# Fitting a nanobody to an HNH endonuclease

A phenylalanine sits on one helix of this target, with an aspartate, an arginine and a glutamate only a turn away. This mix of greasy and charged surface belongs to an HNH endonuclease from Bacteroidota, possibly one domain of a larger protein, and our binder is a nanobody. All structures and outcomes here are model predictions, untested at the bench.

Target sequence: MRKGISAKLKQQIALRANFRCEYCLLPDKVSFYNFHIDHIRSLKHGGSSEVDNLAYCCPDCNHFKGTDIGSYTIDDELVRFFNPRIELWKDNFEIINGLILSKTDIAKVTEQIFKFNDVDRVIFRIELIKLGLY

Starting nanobody: QVQLVESGGGLVQPGGSLRLSCAASGSISRFNIMGWYRQAPGEQRESVASMVGRDVIYYADSVKGRFTISRDNAKNTVALQMNSLKPEDTAVYYCHAGGYRISRYSKYWGQGTQVTVSS

Here is the predicted structure of the unmutated complex.
Amino acid sequence: MRKGISAKLKQQIALRANFRCEYCLLPDKVSFYNFHIDHIRSLKHGGSSEVDNLAYCCPDCNHFKGTDIGSYTIDDELVRFFNPRIELWKDNFEIINGLILSKTDIAKVTEQIFKFNDVDRVIFRIELIKLGLY
Amino acid sequence: QVQLVESGGGLVQPGGSLRLSCAASGSISRFNIMGWYRQAPGEQRESVASMVGRDVIYYADSVKGRFTISRDNAKNTVALQMNSLKPEDTAVYYCHAGGYRISRYSKYWGQGTQVTVSS
């Protein structure tokens, strides 16, 4: 039987993330749905359950990431997704008017697969910006 | 289908109070955002007060300290207590609800209720 992630560990990871999704920066306080603990390298691909492989993750990012760990650039190069344990968000992404713009290949494959900029996601972030919450 | 019905609007003198209420036909607990917008003639619709998620409350700067938003999940209502009303608060007030689910954001509006602040 696989051990789950304890409530204490989940709270520790949420605190480390400042209660925001570590991929799209959505604050958990604006969601009625519980955020997830994501295995950055998924268990399917041999990832561990140690804190260095865990991320705080909104329902959208968790859904679209699934067990994937990377994708291809437009130039057909295989690139891993953004890893919040070893990379700085600001070095890879920028927020402009609710859009999450990608600065690197790692950011671009992450943004596309996680669907950061699906129309309704952008509309929701724009509304949150107007309310001072994103 | 979710329906939102406002009540409590009317004519009031400057300095007066009104309490707006919005009744929802479905559970309001499924909405990430619920609150009040207003629109004066010739103006864009603007957010007045919103409840977001479980515990976050937003007020526009122009209404802070005068307006109070609250909800009753059991009765499926959200209310706006408006005190110290000014002529600038004259507008149609709309109940608004927004439900966000994986990559889908559904927004609902009431029909509006007129608030007029005039001597």
């Amino acid at each position: 039987m696989r051990k789950g992630i304890s409530a204490k560990l989940k709270q520790q990871i949420a605190l480390r993330a400042n209660f925001r999704c570590e991929y799209c920066l959505l604050p958990d306080k604006v969601s009625f749905y519980n955020f997830h603990i994501d295995h950055i390298r998924s268990l399917k691909h041999g990832g561990s359950s140690e804190v260095d492989n865990l991320a705080y993750c909104c329902p959208d990012c968790n859904h679209f990431k699934g067990t994937d760990i990377g994708s291809y650039t437009i130039d057909d190069e295989l690139v891993r997704f953004f890893n919040p344990r070893i990379e700085l968000w600001k070095d890879n992404f920028e927020i402009i008017n609710g859009l999450i713009l990608s600065k690197t290949d790692i950011a671009k494959v992450t943004e596309q697969i996680f669907k950061f900029n699906d129309v309704d996601r952008v509309i929701f972030r724009i509304e949150l910006i107007k309310l001072g919450l994103y | 289908q979710v329906q939102l019905v406002e009540s409590g609007g009317g004519l009031v003198q400057p300095g007066g109070s009104l309490r707006l209420s919005c009744a929802a036909s479905g559970s309001i607990s499924r909405f990430n955002i619920m609150g009040w917008y207003r629109q004066a003639p010739g103006e864009q619709r603007e957010s007045v007060a919103s409840m977001v998620g479980r515990d976050v409350i937003y007020y526009a700067d122009s209404v802070k300290g005068r307006f109070t938003i609250s909800r009753d999940n059991a009765k499926n209502t959200v209310a706006l207590q408006m005190n110290s009303l000014k002529p600038e608060d004259t507008a149609v007030y709309y109940c608004h609800a927004g439900g966000y689910r994986i990559s889908r954001y559904s927004k609902y509006w009431g029909q509006g209720t007129q608030v007029t602040v005039s001597s």

Numbering runs sequentially along each chain and follows no antibody scheme. That phenylalanine is the target's Phe124. The nanobody's CDR3 loop lies against it and reaches target Asp60 and Phe64, while CDR1 and CDR2 meet the target's Lys29 to Phe32 stretch, Leu131 and Leu133. Each candidate carries a few replacements in the binder and is compared with the template, the best design so far.

## R30G/K107Q

Variant R30G/K107Q is predicted to enhance affinity and becomes the template. Position 30 in CDR1 only brushes target Phe32, before and after, and position 107 in CDR3 stays at the fringe of target Ile123 and Glu127. Two positive charges go and a little packing is lost elsewhere, so the contacts offer no clear explanation.

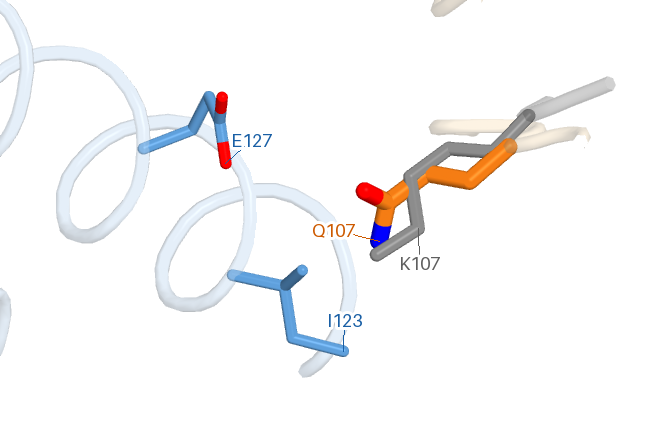
K107Q near target Ile123 and Glu127, with the old side chain gray, the new one orange and target residues blue. Only one of the repeated predictions is pictured each time, with dashes for its possible hydrogen bonds; only those that persist from model to model count as bonds in the text.

## S50G/S103D/Y105F

Were the binder to take on S50G/S103D/Y105F, the expected result would be a loss of binding, so the template stays. Gly50 in CDR2 gives up serine's contact with target Leu131. In CDR3, Phe105 keeps tyrosine's contacts, but Asp103 trades a side-chain hydrogen bond to target Asp60 for a negative charge close to both Asp60 and Asp118. Repulsion is a plausible cost, though it is not isolated here.

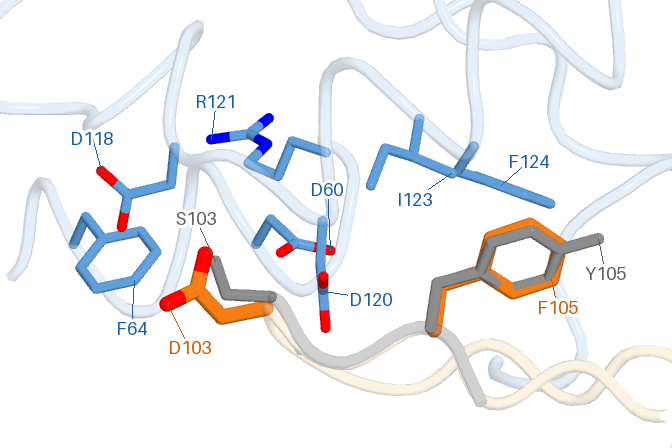
S103D and Y105F among target Asp60, Phe64, Asp118, Asp120, Ile123 and Phe124.

## G30R/I102N

In the G30R/I102N variant, predicted recognition of the target is better, and both replacements carry forward. The restored Arg30 still only grazes target Phe32. In CDR3, Ile102 rests against target His63, whereas Asn102 hardly reaches Asp60. A polar side chain may suit this exposed spot, but no new contact accounts for the gain.

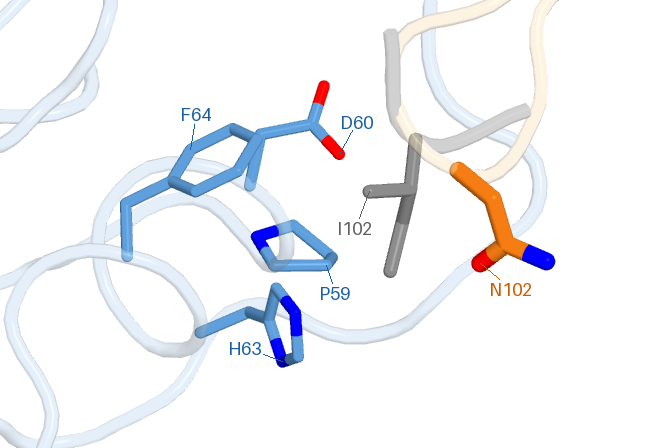
I102N beside target Pro59, Asp60, His63 and Phe64.

## N32Q/G53N

With N32Q/G53N, this binder is predicted to grip the target far worse, and the candidate is dropped. Gln32 in CDR1 keeps asparagine's hydrogen bond to the backbone of target Val30, and Asn53 in CDR2 adds one to the backbone of target Lys29. However, binder Ile33 leaves target Phe124, and binder Val56 leaves target Lys29 and Leu133. The added bulk may push the loops out of place.

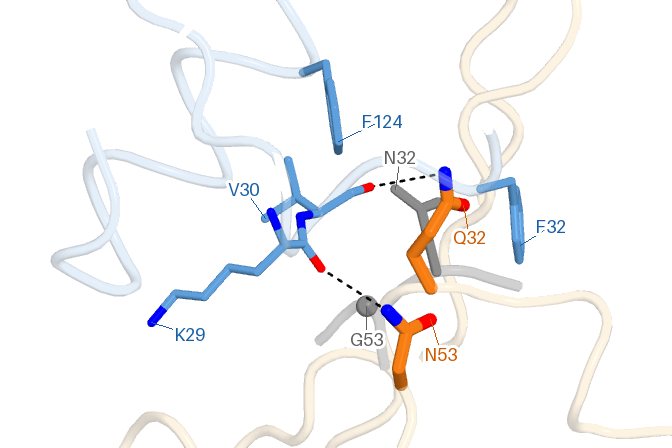
N32Q and G53N with target Lys29, Val30, Phe32 and Phe124.

## F31V/Y100E

Variant F31V/Y100E is predicted to lower affinity sharply and is set aside. Position 31 in CDR1 makes little contact either way. In CDR3, Tyr100 hydrogen-bonds to target Asp60 and lies against Arg121 and Phe124, while Glu100 merely skims target Tyr33. Losing both the ring and the hydroxyl is the likely cause.

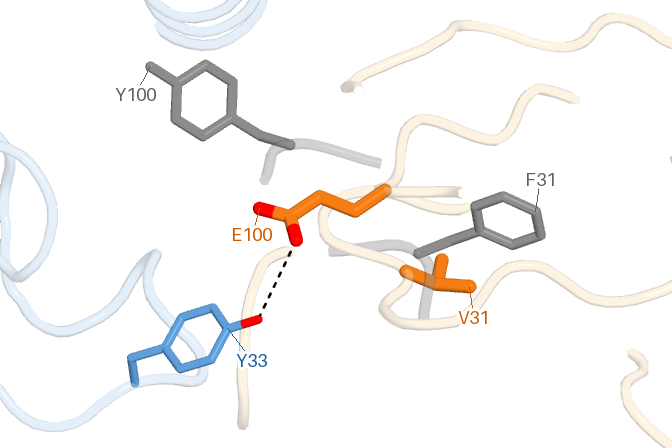
Y100E and F31V with target Tyr33, the old binder laid onto the new pose.

## Y100I/R101M/S103N

Were the binder to adopt Y100I/R101M/S103N, the model would expect a large loss of binding, so the template is unchanged. Ile100 keeps none of tyrosine's contacts, and Met101 lets go of target Tyr33. Asn103 loses the backbone hydrogen bond to target Asp60 and the packing against Phe64 and Arg121. Much of CDR3 disengages, and the blame cannot be divided.

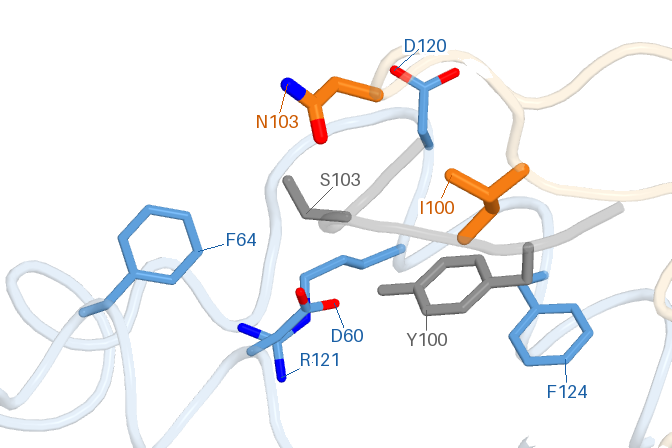
Y100I and S103N near target Asp60, Phe64, Asp120, Arg121 and Phe124.

## F31I/M34L/S103A

In the F31I/M34L/S103A variant, modelled recognition improves, making this the new template. Ile31 stays peripheral, and position 34 in CDR1 has no lasting target contact. Ala103 preserves serine's backbone bond to target Asp60 and its fit against Phe64 and Arg121, so the hydroxyl appears dispensable. Binder Arg30 and Arg54 now pack against target Phe32, and binder Asn32 against Phe124, perhaps because the loops settle differently.

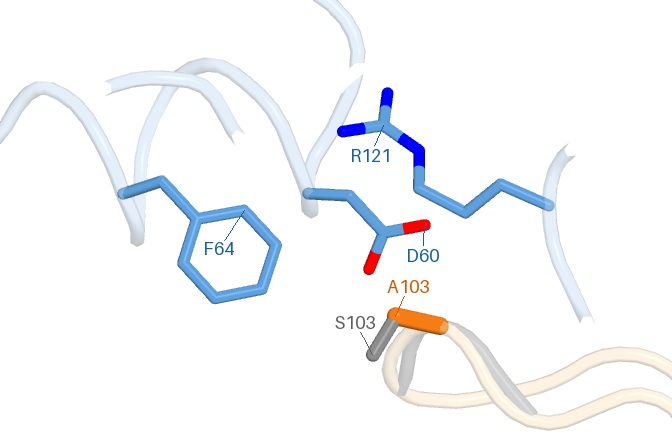
S103A against target Asp60, Phe64 and Arg121.

## S29A/Y58R

With S29A/Y58R, the predicted grip is about the same, and the template stands. Position 29 in CDR1 remains at the edge of target Phe32. In CDR2, Arg58 keeps tyrosine's contact with target Leu131, hydrogen-bonds to its backbone and reaches Leu133. It also brings positive charge near target Lys29, which may offset those gains.

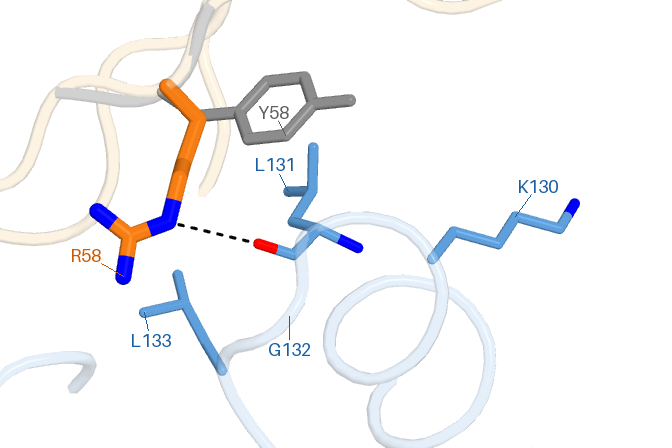
Y58R beside target Lys130, Leu131, Gly132 and Leu133.

## G53I/R101G

Variant G53I/R101G is computed to lower affinity and is not kept. Ile53 presses against target Val30, Ser31 and Phe32, where glycine makes little contact, but binder Asn32 and Ile33 lose target Phe124. Gly101 also surrenders arginine's hydrogen bond and packing with target Tyr33. Either crowding at 53 or the missing arginine could be responsible.

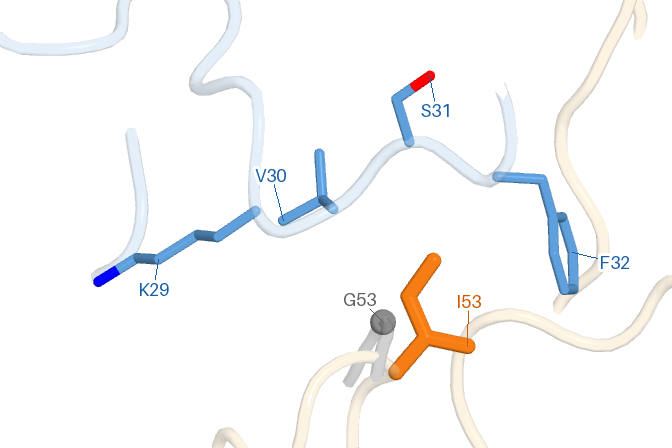
G53I against target Lys29, Val30, Ser31 and Phe32.

## Y58I/Y105F

Were the binder to carry Y58I/Y105F, no real change in binding would be expected, and the template remains. Ile58 swaps one target leucine for another, moving from Leu131 to Leu133. Phe105 retains the backbone bond to target Asp120 and the packing along Ile123 and Phe124, and adds contact with Glu127. The ring seems sufficient here without its hydroxyl.

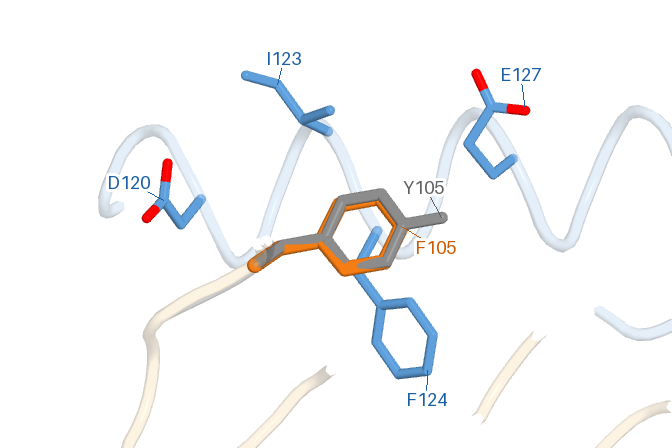
Y105F along target Asp120, Ile123, Phe124 and Glu127.

## S50R/Y100M/A103G

In the S50R/Y100M/A103G variant, predicted recognition is far poorer, and the candidate is discarded. The model cannot place this binder reliably, so its contacts are unknown. The replacements put a long, charged side chain where Ser50 meets target Leu131, and alter both residues that hydrogen-bond to target Asp60. Any of these could disturb the fit.

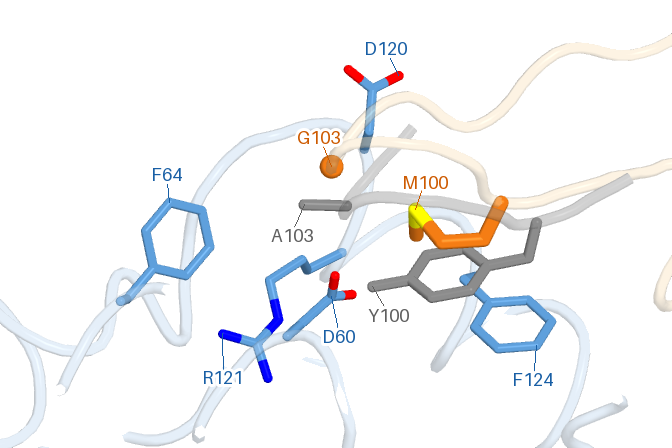
Y100M and A103G with target Asp60, Phe64, Asp120, Arg121 and Phe124.

## R30K/R54L/Y105F

With R30K/R54L/Y105F, the binder is modelled to hold on about as well, leaving the template in place. Both arginines give up hydrogen bonds to the backbone of target Phe32. Lys30 still leans on that residue, while Leu54 in CDR2 scarcely reaches it. Phe105 again preserves tyrosine's contacts. Those two hydrogen bonds may be worth little, as is common where water competes.

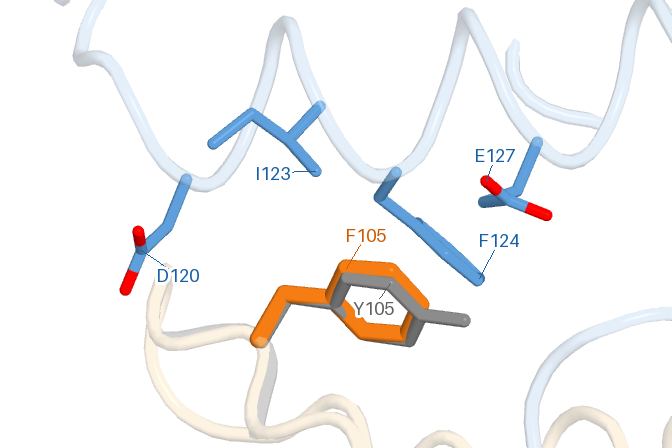
Y105F with target Asp120, Ile123, Phe124 and Glu127.

## R54F/N102K

Variant R54F/N102K is predicted to preserve affinity and does not displace the template. Phe54 packs against target Phe32 without arginine's hydrogen bond. Lys102, like asparagine, makes only glancing contact with target Asp60, so the opposite charges form no steady salt bridge. Both positions appear tolerant.

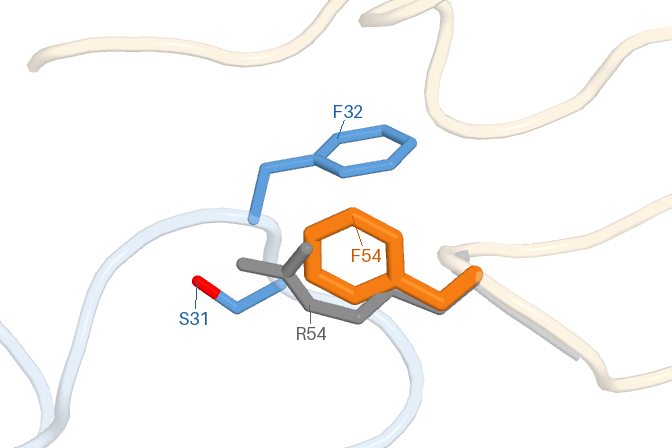
R54F beside target Ser31 and Phe32.

## R30P/Y100F

Were the binder to take on R30P/Y100F, predicted binding would fall steeply, so neither replacement is kept. Pro30 still touches target Phe32 but loses the hydrogen bond. Phe100 stays on target Phe124 yet shifts from Asp60 and Arg121 to Asp120. Binder Asn32 and framework Tyr37 also lose their bonds to target Val30 and Glu127, respectively. The missing hydroxyl is a strong suspect, although proline could also reshape CDR1.

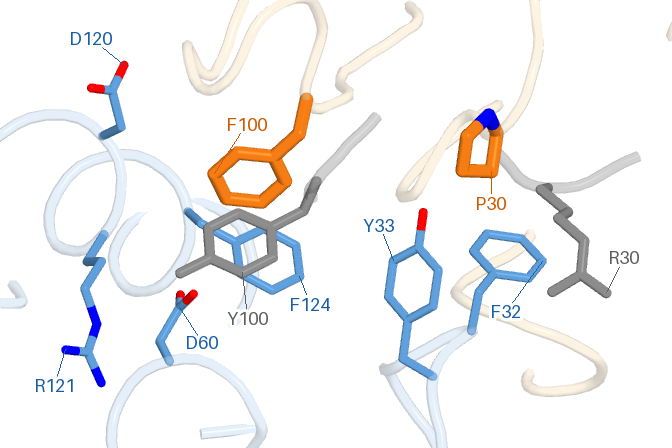
Y100F and R30P with target Phe32, Tyr33, Asp60, Asp120, Arg121 and Phe124.

## V56L/Y100H

In the V56L/Y100H variant, computed recognition is much poorer, and the template is retained. Leu56 in CDR2 keeps valine's contacts with target Lys29 and Leu133. His100 still hydrogen-bonds to target Asp60 and touches Arg121 and Phe124, but no longer packs against Asp60. Contacts with target Phe32 and Tyr33 fall away elsewhere. Tyrosine's size and reach may matter as much as its hydrogen bond.

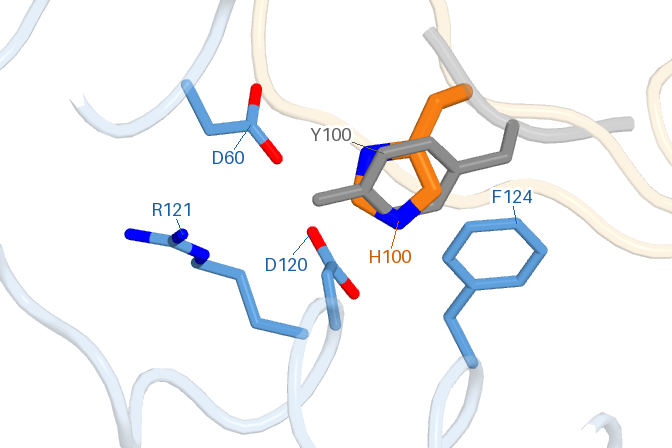
Y100H among target Asp60, Asp120, Arg121 and Phe124.

## Y58D/Y100E/Q107M

With Y58D/Y100E/Q107M, the expected grip is far weaker, and the candidate is dropped. Met107 gains packing against target Ile123 and Glu127, while Asp58 nearly loses target Leu131. Glu100 forfeits tyrosine's contacts and puts negative charge beside target Asp60. Replacing a hydrogen-bond donor with a repelling group probably outweighs any gain at the rim.

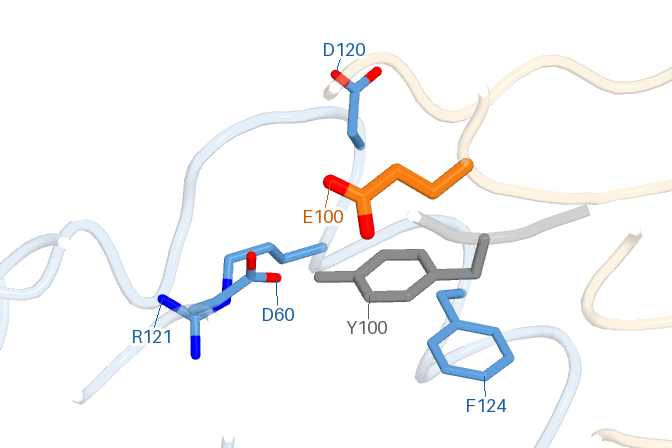
Y100E near target Asp60, Asp120, Arg121 and Phe124.

## R30G/Y58N

Variant R30G/Y58N is predicted to lower affinity, so the template holds. Gly30 loses both the hydrogen bond and the packing with target Phe32. Asn58 exchanges packing against target Leu131 for a bond to its backbone. Lost surface contact at either position may explain the drop. R30G was part of an earlier improvement, but Arg30 had little contact to lose then.

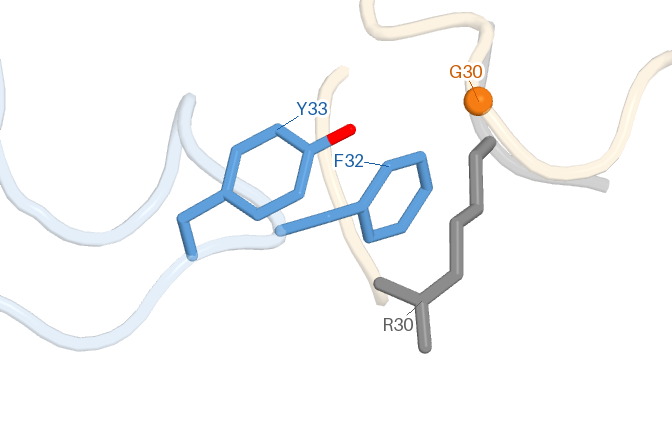
R30G beside target Phe32 and Tyr33.

## Y100A/R101L

Were the binder to adopt Y100A/R101L, a large loss of binding would be predicted, and the candidate is not kept. Ala100 makes no stable target contact, and Leu101 only brushes target Tyr33, without arginine's hydrogen bond. Binder Arg30 and Asn32 lose contacts too, suggesting that this part of CDR3 helps hold CDR1 against the target.

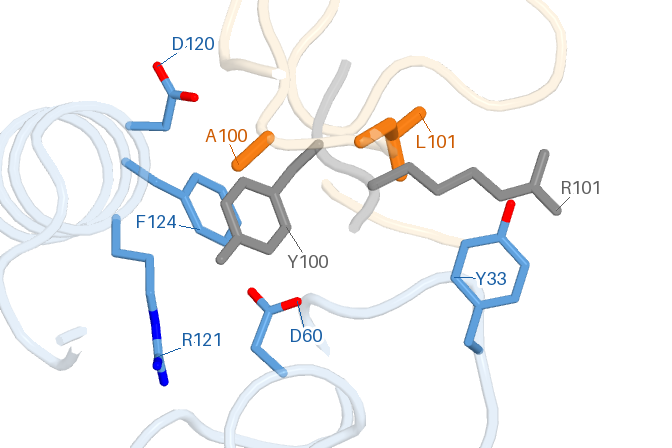
Y100A and R101L with target Tyr33, Asp60, Asp120, Arg121 and Phe124.

## The final design

The best design is the template established by F31I/M34L/S103A, which differs from the start by F31I/M34L/I102N/S103A/K107Q. It is predicted to bind far better than the starting nanobody, with a confidently modelled interface. The main starting contacts largely survive, and no single replacement can claim the gain.

Final sequence: QVQLVESGGGLVQPGGSLRLSCAASGSISRINILGWYRQAPGEQRESVASMVGRDVIYYADSVKGRFTISRDNAKNTVALQMNSLKPEDTAVYYCHAGGYRNARYSQYWGQGTQVTVSS

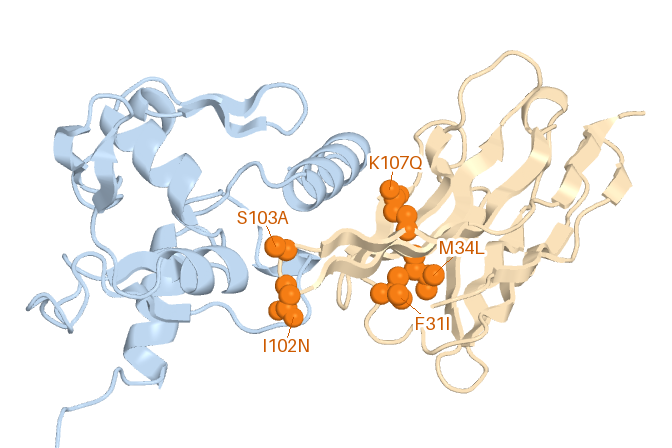
The whole final complex, with the target pale blue, the binder pale orange and side chains that differ from the start as orange spheres.

## What this target wants

Above all, the predictions favor tyrosine at binder position 100, with its hydroxyl on target Asp60 and its ring against Arg121 and Phe124. Every candidate that replaces it fares far worse, even with phenylalanine or histidine, although each carries other replacements too.

Nearby in CDR3, they favor Arg101 against target Tyr33 and a small, uncharged residue at 103 whose backbone can reach target Asp60. Position 105 takes either tyrosine or phenylalanine along target Ile123 and Phe124.

In CDR1 and CDR2, the favored designs keep Asn32 bonded to the backbone of target Val30, glycine at 53, and Ile33, Ser50, Val52 and Val56 against the target's hydrophobic residues. Framework Tyr37 supplies a hydrogen bond to target Glu127. Binder positions 54 and 102 allow more variety, as do 30 and 58 when they keep their packing.

The predictions argue against acidic side chains near target Asp60 and Asp118, and probably against extra bulk at binder position 53. A new contact seems to offer little if the loops must give up their existing fit to make it.